# Substitutions in a nanobody against a single-stranded DNA-binding protein

The target is a single-stranded DNA-binding protein from Acidimicrobiaceae.

Target sequence: MRSNTTTTMTAAMAASRQSRGESVNQVTLIGRLISSPDLRETPSGKHVTTVRIAVQAGYHSGFFDVVLWGQAAEFATRYLTKGRLVYVAGRLNSRQWHATDASTRRTVEIVANRLQALSRKSAPAAPAA

Starting nanobody, numbered sequentially along the chain: QVQLVESGGGLVQAGGTLKLSCAASGSIANIHIMAWYRQAPGKQRELVASITLGGSTYYADSVKGRFTISKDNAENTLYLRMNSLKPEDTAVYYCKALQLGRGDSAEYWGQGTQVTVSS

Structure prediction before any mutation:
């Protein structure tokens, strides 16, 4: 808290000063893209794409939205297509939004800081050089 | 490499309609985003609308519901249909293309076309 607007909330301010960086927010997944990336541009000119990956989770596949920014977004758009196996590292981002009916909805997405295309073939690499 | 040429601007009364075109030519493979920007006198250039290779669209709040962006892939032409024009839509409108080549990217801009909306 950088503002003094809550000076009357002294107990909350004291609690926040005692709070420390004890949270951990890390995600690492390997999964397959279920669709090809589609690069978008924000009003400020930043590049972004959201991809959905399928990850085997016990009896069912889990589906996770992964947000990629900048060069990672361009890389994914340039080189990845539906079905590609990828490694993703990042953090969870929880955000709220308001639906057309004015209800509040919550979405969880992964904001990636690392994305890596994985080979489907084992390391013999060159098929007949 | 990519040339963008806008057309279709002009003078129109408030409430009127215009359709802008942006013809793309040259080495046009791998254009992933095309967009319309505008710049009014004394203001910063702002994004009006965009369309992606996958067909997703974006509209600035100030034009949502009045403007429609579309692209003719066979003619490599981007369009902006502007309905219910207001004096505050008066600006130079620019076409932009983002190309993702192998390992590089490039932005291309047109020369702009003037739109003037009289009250």
């Amino acid at each position: 808290m950088r503002s003094n607007t809550t000076t009357t909330m002294t107990a909350a301010m004291a609690a926040s000063r005692q709070s420390r960086g004890e949270s951990v927010n890390q995600v690492t997944l390997i999964g397959r893209l279920i669709s090809s990336p589609d690069l978008r541009e924000t009003p400020s000119g930043k590049h972004v794409t959201t991809v959905r990956i399928a990850v085997q989770a016990g009896y069912h596949s889990g589906f996770f939205d992964v947000v990629l920014w900048g060069q990672a977004a361009e890389f994914a758009t340039r080189y990845l297509t539906k079905g590609r196996l990828v490694y993703v590292a990042g953090r969870l981002n929880s955000r709220q939004w308001h639906a057309t009916d004015a209800s509040t909805r919550r979405t969880v997405e992964i904001v990636a800081n690392r994305l890596q295309a994985l080979s489907r073939k084992s390391a013999p690499a060159a098929p007949a050089a | 490499q990519v040339q963008l040429v806008e057309s279709g601007g002009g003078l129109v009364q408030a409430g009127g309609t215009l359709k802008l075109s942006c013809a793309a030519s040259g080495s046009i493979a791998n254009i992933h985003i095309m967009a319309w920007y505008r710049q009014a006198p004394g203001k910063q250039r702002e994004l009006v609308a965009s369309i992606t290779l996958g067909g997703s669209t974006y509209y600035a709040d100030s034009v949502k519901g009045r403007f429609t962006i579309s692209k003719d892939n066979a003619e490599n032409t981007l369009y902006l249909r502007m309905n219910s024009l207001k004096p505050e839509d008066t600006a130079v409108y620019y076409c932009k293309a983002l190309q993702l080549g192998r390992g590089d990217s490039a932005e291309y801009w047109g020369q702009g076309t003037q739109v003037t909306v009289s009250s």

Every verdict on binding, like every structure here, comes from prediction rather than measurement.

Round 1. Changing the nanobody's histidine 32 to methionine and lysine 96 to asparagine weakens predicted binding greatly. In the starting design, His32 in CDR1 rests against target Thr77, and Lys96 in CDR3 forms a salt bridge with target Glu41. The variant cannot be placed reliably on the target. Losing the charge pair is a likely cause, though either substitution could be responsible. The starting design remains the current lead.

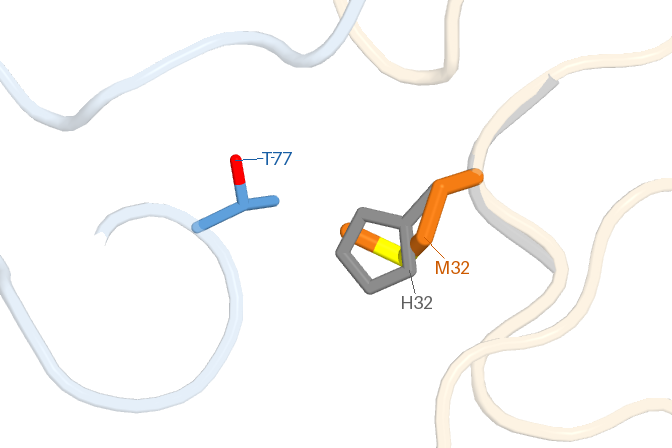
Histidine 32 to methionine near target Thr77, overlaid on the earlier pose, with the old side chain gray, the new one orange and the target blue. Each close-up shows one of several predicted models, with close polar atoms joined by dashes; the text goes by what most predictions agree on, which may be fewer bonds.

Round 2. The modelled interface after changing leucine 53 to arginine and aspartate 104 to isoleucine is plausibly more stable. Position 53 in CDR2 only grazes target Asp38 either way, and position 104 in CDR3 keeps its backbone hydrogen bond to target Arg78. Binder Leu100 gains packing against that arginine, so the benefit may be indirect. Both substitutions are carried forward.

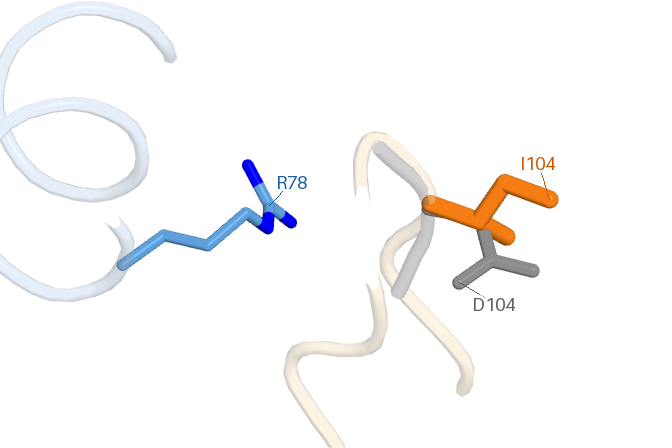
Aspartate 104 to isoleucine, beside target Arg78.

Round 3. Think of glycine 54 to glutamine with glycine 101 to valine as an upgrade to predicted binding. In CDR2, Gln54 keeps the backbone hydrogen bond to target Asp38, packs against it, and adds hydrogen bonds to the main chain of target Ser36 and Pro37. In CDR3, Val101 retains glycine's backbone bond to target Arg78. The contacts hint at glutamine's reach, but neither substitution is tested alone. Both join the current lead.

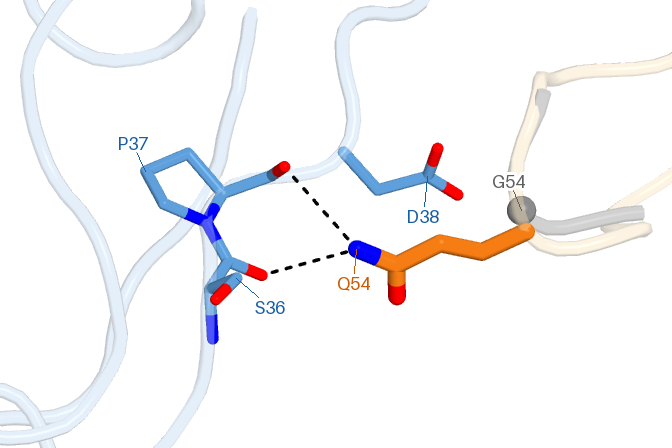
Glycine 54 to glutamine, with target Ser36, Pro37 and Asp38.

Round 4. What valine 101 to threonine and isoleucine 104 to valine do to predicted binding is leave it about as is. Both new CDR3 residues hydrogen-bond to target Arg78 through their backbones, and binder Ser105 gains a bond to it too. Backbone bonds need no particular side chain, which may explain the tolerance. The current lead is unchanged.

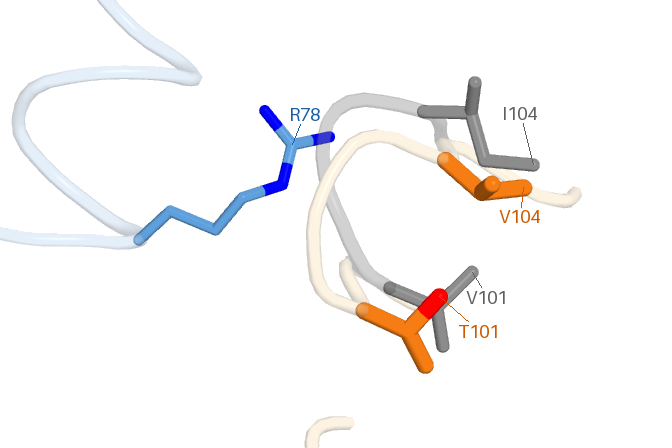
Valine 101 to threonine and isoleucine 104 to valine, around target Arg78.

Round 5. After glutamine 54 to asparagine and glycine 103 to glutamate, the computed interface is plausibly less stable. Asn54, one carbon shorter, still touches target Asp38 but loses the hydrogen bonds to target Ser36, Pro37 and Asp38. New bonds apparently fail to compensate: Glu103 in CDR3 to target Tyr79, binder Ser56 to target Asp38, and binder Arg102's backbone to target Arg78. Neither substitution is kept.

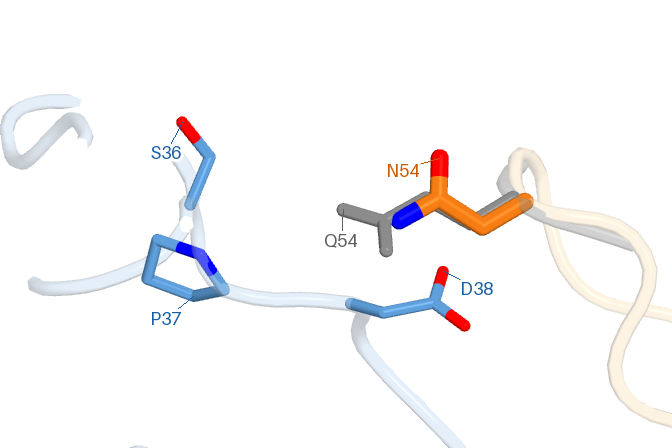
Glutamine 54 to asparagine, with target Ser36, Pro37 and Asp38.

Round 6. Think of threonine 52 to arginine with valine 101 to alanine as a large downgrade to expected binding. In the current lead, Thr52 in CDR2 hydrogen-bonds to target Asp38 and nestles against it and target Arg40, while Val101 bonds to target Arg78 through its backbone. No dependable binding pose emerges for the variant. A long, positive side chain may crowd this spot and repel target Arg40. The pair is dropped.

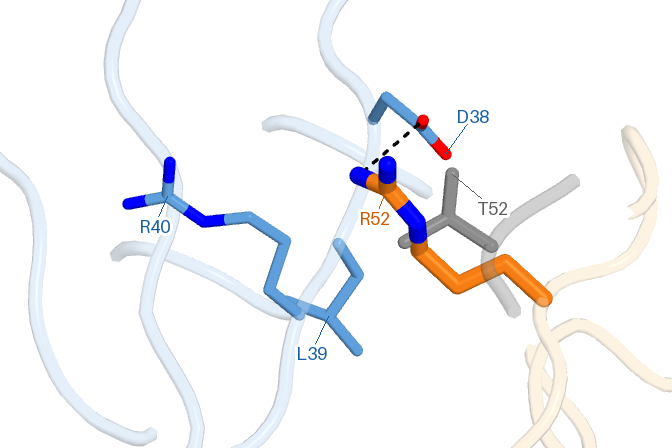
Threonine 52 to arginine, with target Asp38, Leu39 and Arg40.

Round 7. Changing leucine 100 to tyrosine and serine 105 to asparagine, both in CDR3, sharply weakens predicted binding. Leu100 lies against target Leu39, Glu74 and Thr77, whereas Ser105 hardly reaches target Glu74. The variant's placement is too uncertain to read contacts from, but a larger ring with a polar tip may fit poorly where leucine meets the target helix. The current lead stands.

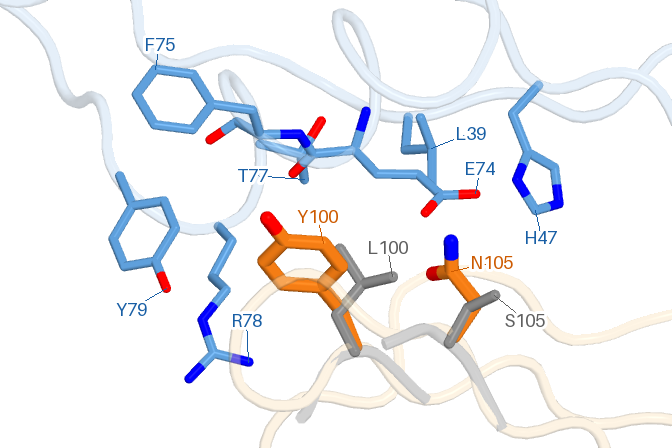
Leucine 100 to tyrosine and serine 105 to asparagine, overlaid on the earlier pose, with target residues including Leu39, Glu74, Thr77 and Arg78.

Round 8. The modelled interface after threonine 52 to tryptophan and serine 105 to arginine is plausibly far less stable. Again no trustworthy pose results. Tryptophan removes the hydroxyl that bonds to target Asp38 and brings much more bulk, while Ser105 has little contact to lose. Together with round 6, this suggests limited room at binder position 52. Both substitutions are discarded.

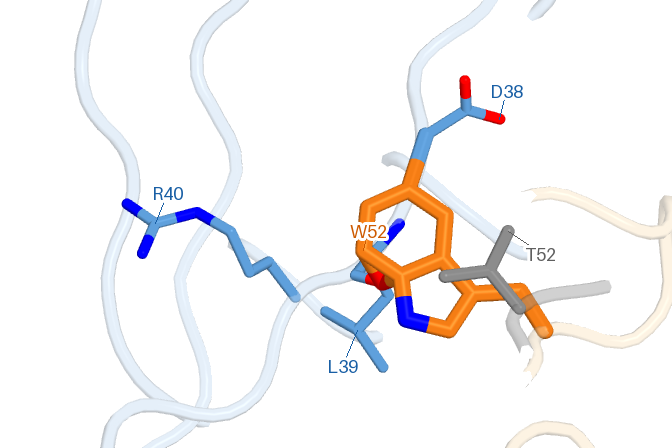
Threonine 52 to tryptophan, with target Asp38, Leu39 and Arg40.

Round 9. Think of glutamine 54 to threonine with tyrosine 58 to leucine as a downgrade to predicted binding. In CDR2, Leu58 keeps tyrosine's contact with target Pro43 and adds target Thr42. Thr54 touches and hydrogen-bonds to target Asp38, but loses the backbone bond to it and the links to target Ser36 and Pro37. As in round 5, a shorter polar residue seems a poor substitute for glutamine. The current lead stays.

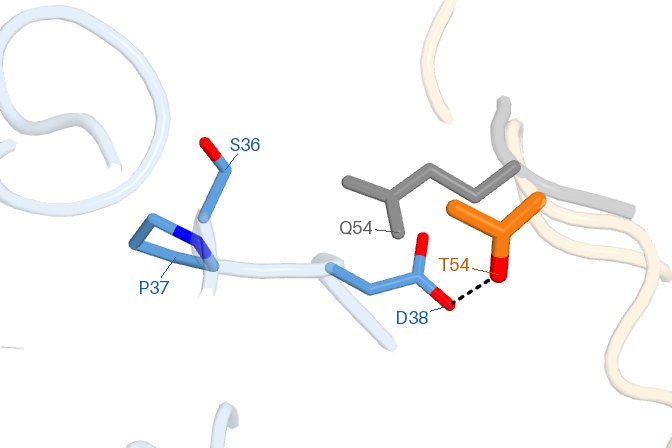
Glutamine 54 to threonine, with target Ser36, Pro37 and Asp38.

Round 10. What threonine 52 to serine and tyrosine 58 to aspartate do to predicted binding is strengthen it. Ser52 keeps the hydrogen bond to target Asp38 but no longer presses on target Arg40. Asp58 trades contact with target Pro43 for a salt bridge to that arginine, a plausible source of the gain. Neighbors adjust too: binder Leu47 packs against target Glu41, binder Ser50 bonds to that glutamate's backbone, and binder Ser56 meets target Arg40. Binder Gln54 loses its bond to target Pro37, while binder Glu107 no longer sits near the like charge of target Glu41. Both substitutions enter the current lead.

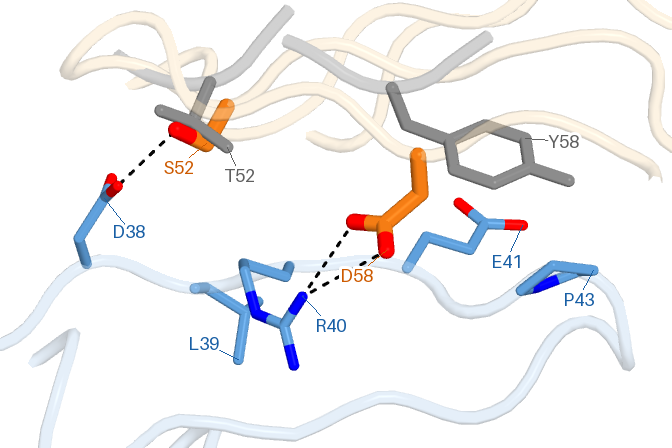
Threonine 52 to serine and tyrosine 58 to aspartate, with target Asp38, Leu39, Arg40, Glu41 and Pro43.

Round 11. After tyrosine 59 to tryptophan and arginine 102 to lysine, the computed interface is plausibly as stable as before. Position 59 in CDR2 still only brushes target Pro43, as position 102 in CDR3 does target Arg78 and Tyr79. Conservative swaps at the rim seem to matter little, even though binder Asp58 gains contact with target Glu41. Neither is retained.

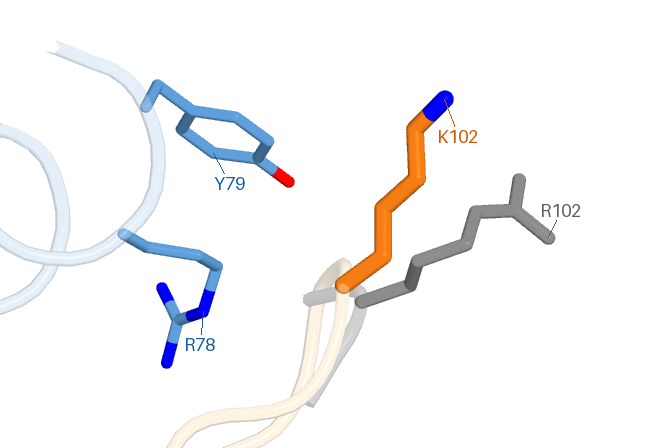
Arginine 102 to lysine, near target Arg78 and Tyr79.

Round 12. Think of glutamine 54 to arginine with valine 101 to leucine as roughly neutral for predicted binding. Arg54 preserves the packing and backbone bond with target Asp38, and also touches target Ser36 and bonds to its main chain. Leu101 keeps the backbone bond to target Arg78. One long polar side chain can apparently replace another at position 54. The current lead is unchanged.

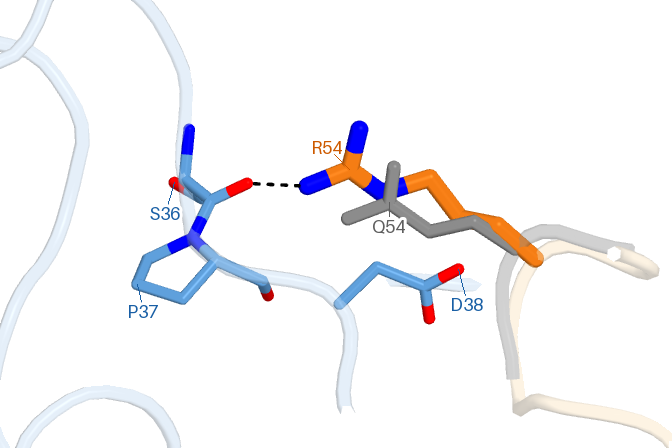
Glutamine 54 to arginine, with target Ser36, Pro37 and Asp38.

Round 13. Changing serine 50 to valine and aspartate 58 to asparagine, both in CDR2, is expected to weaken binding. Val50 touches target Glu41 but has no hydroxyl to bond with its backbone, and binder Leu47 loses contact with that glutamate. Uncharged Asn58 gives up the salt bridge with target Arg40 and rests on target Pro43. Either lost polar interaction could explain the decline, and the pair is rejected.

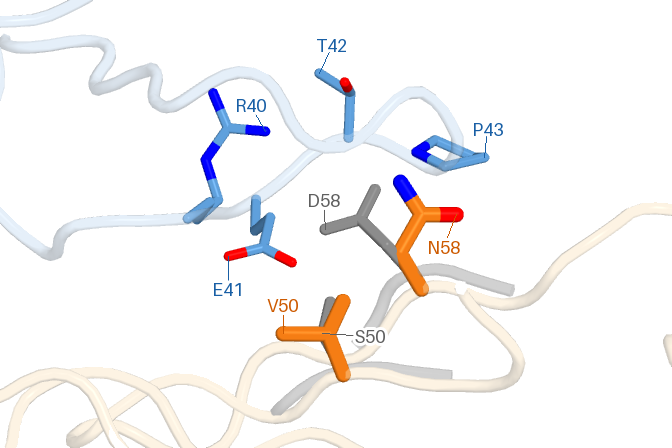
Serine 50 to valine and aspartate 58 to asparagine, with target Arg40, Glu41, Thr42 and Pro43.

Round 14. The modelled interface after valine 101 to isoleucine and serine 105 to arginine is plausibly about as stable as before. Ile101 loses the backbone bond to target Arg78. Arg105 replaces serine's hydrogen bonds to target Glu74 and Arg78 with a salt bridge to that glutamate, which binder Leu100 now also touches. Gains and losses may cancel. Arg105 being tolerated here points to tryptophan as the problem in round 8, although the surrounding sequence differs. The current lead stays.

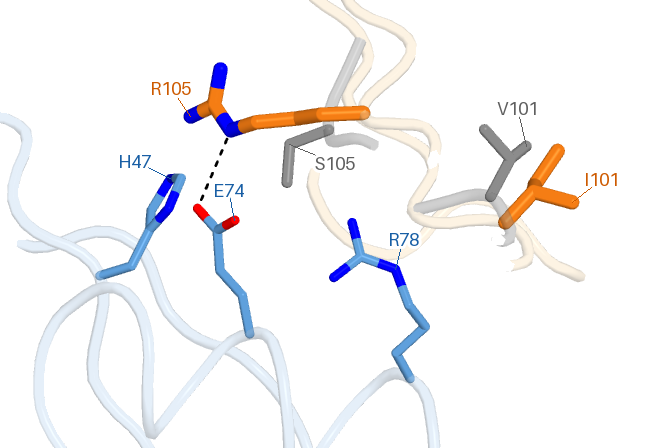
Valine 101 to isoleucine and serine 105 to arginine, with target His47, Glu74 and Arg78.

Round 15. Think of serine 56 to asparagine with arginine 102 to methionine as about neutral for computed binding. Asn56 in CDR2 stays against target Arg40 and adds a hydrogen bond to target Asp38, while Met102 merely skims target Tyr79. Binder Thr57 gains a backbone bond to target Arg40, and binder Leu100 meets target Glu74. Why these extra contacts bring no benefit is unclear. Neither substitution is kept.

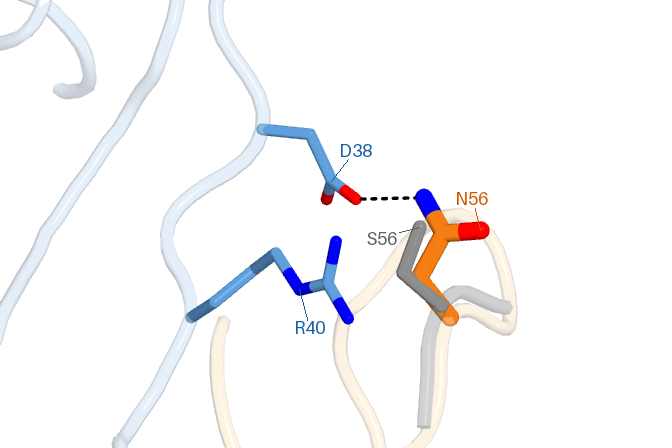
Serine 56 to asparagine, with target Asp38 and Arg40.

The best design overall is the lead from round 10, which carries Ser52, Arg53, Gln54, Asp58, Val101 and Ile104 and is predicted to bind far better than the starting nanobody.

Final sequence: QVQLVESGGGLVQAGGTLKLSCAASGSIANIHIMAWYRQAPGKQRELVASISRQGSTDYADSVKGRFTISKDNAENTLYLRMNSLKPEDTAVYYCKALQLVRGISAEYWGQGTQVTVSS

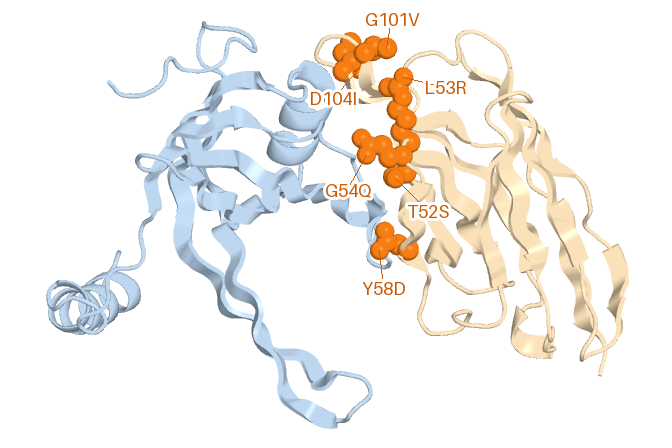
The final complex, with the target pale blue, the binder pale orange and the side chains that differ from the start as orange spheres.

The predictions favor a binder that complements the charges along target Asp38, Arg40 and Glu41. On the binder, that means a small hydroxyl residue at 52, aspartate at 58 and lysine at 96, respectively, with Tyr37 and Ser50 adding hydrogen bonds to target Glu41. Binder Ile33 and Leu47 supply nonpolar packing, and position 54 suits a long polar side chain, glutamine or arginine. At the target helix, the predictions favor keeping binder His32 and Leu100 against target Thr77, with the CDR3 backbone bonding to target Arg78 and Tyr79. Binder positions 101, 102 and 104 accept some variety.

Because every substitution comes in a pair, the warnings are inferences. The predictions disfavor bulk at binder position 52, tyrosine at 100, and asparagine or threonine at 54, along with giving up the hydroxyl at 50 or the salt bridges made by positions 58 and 96.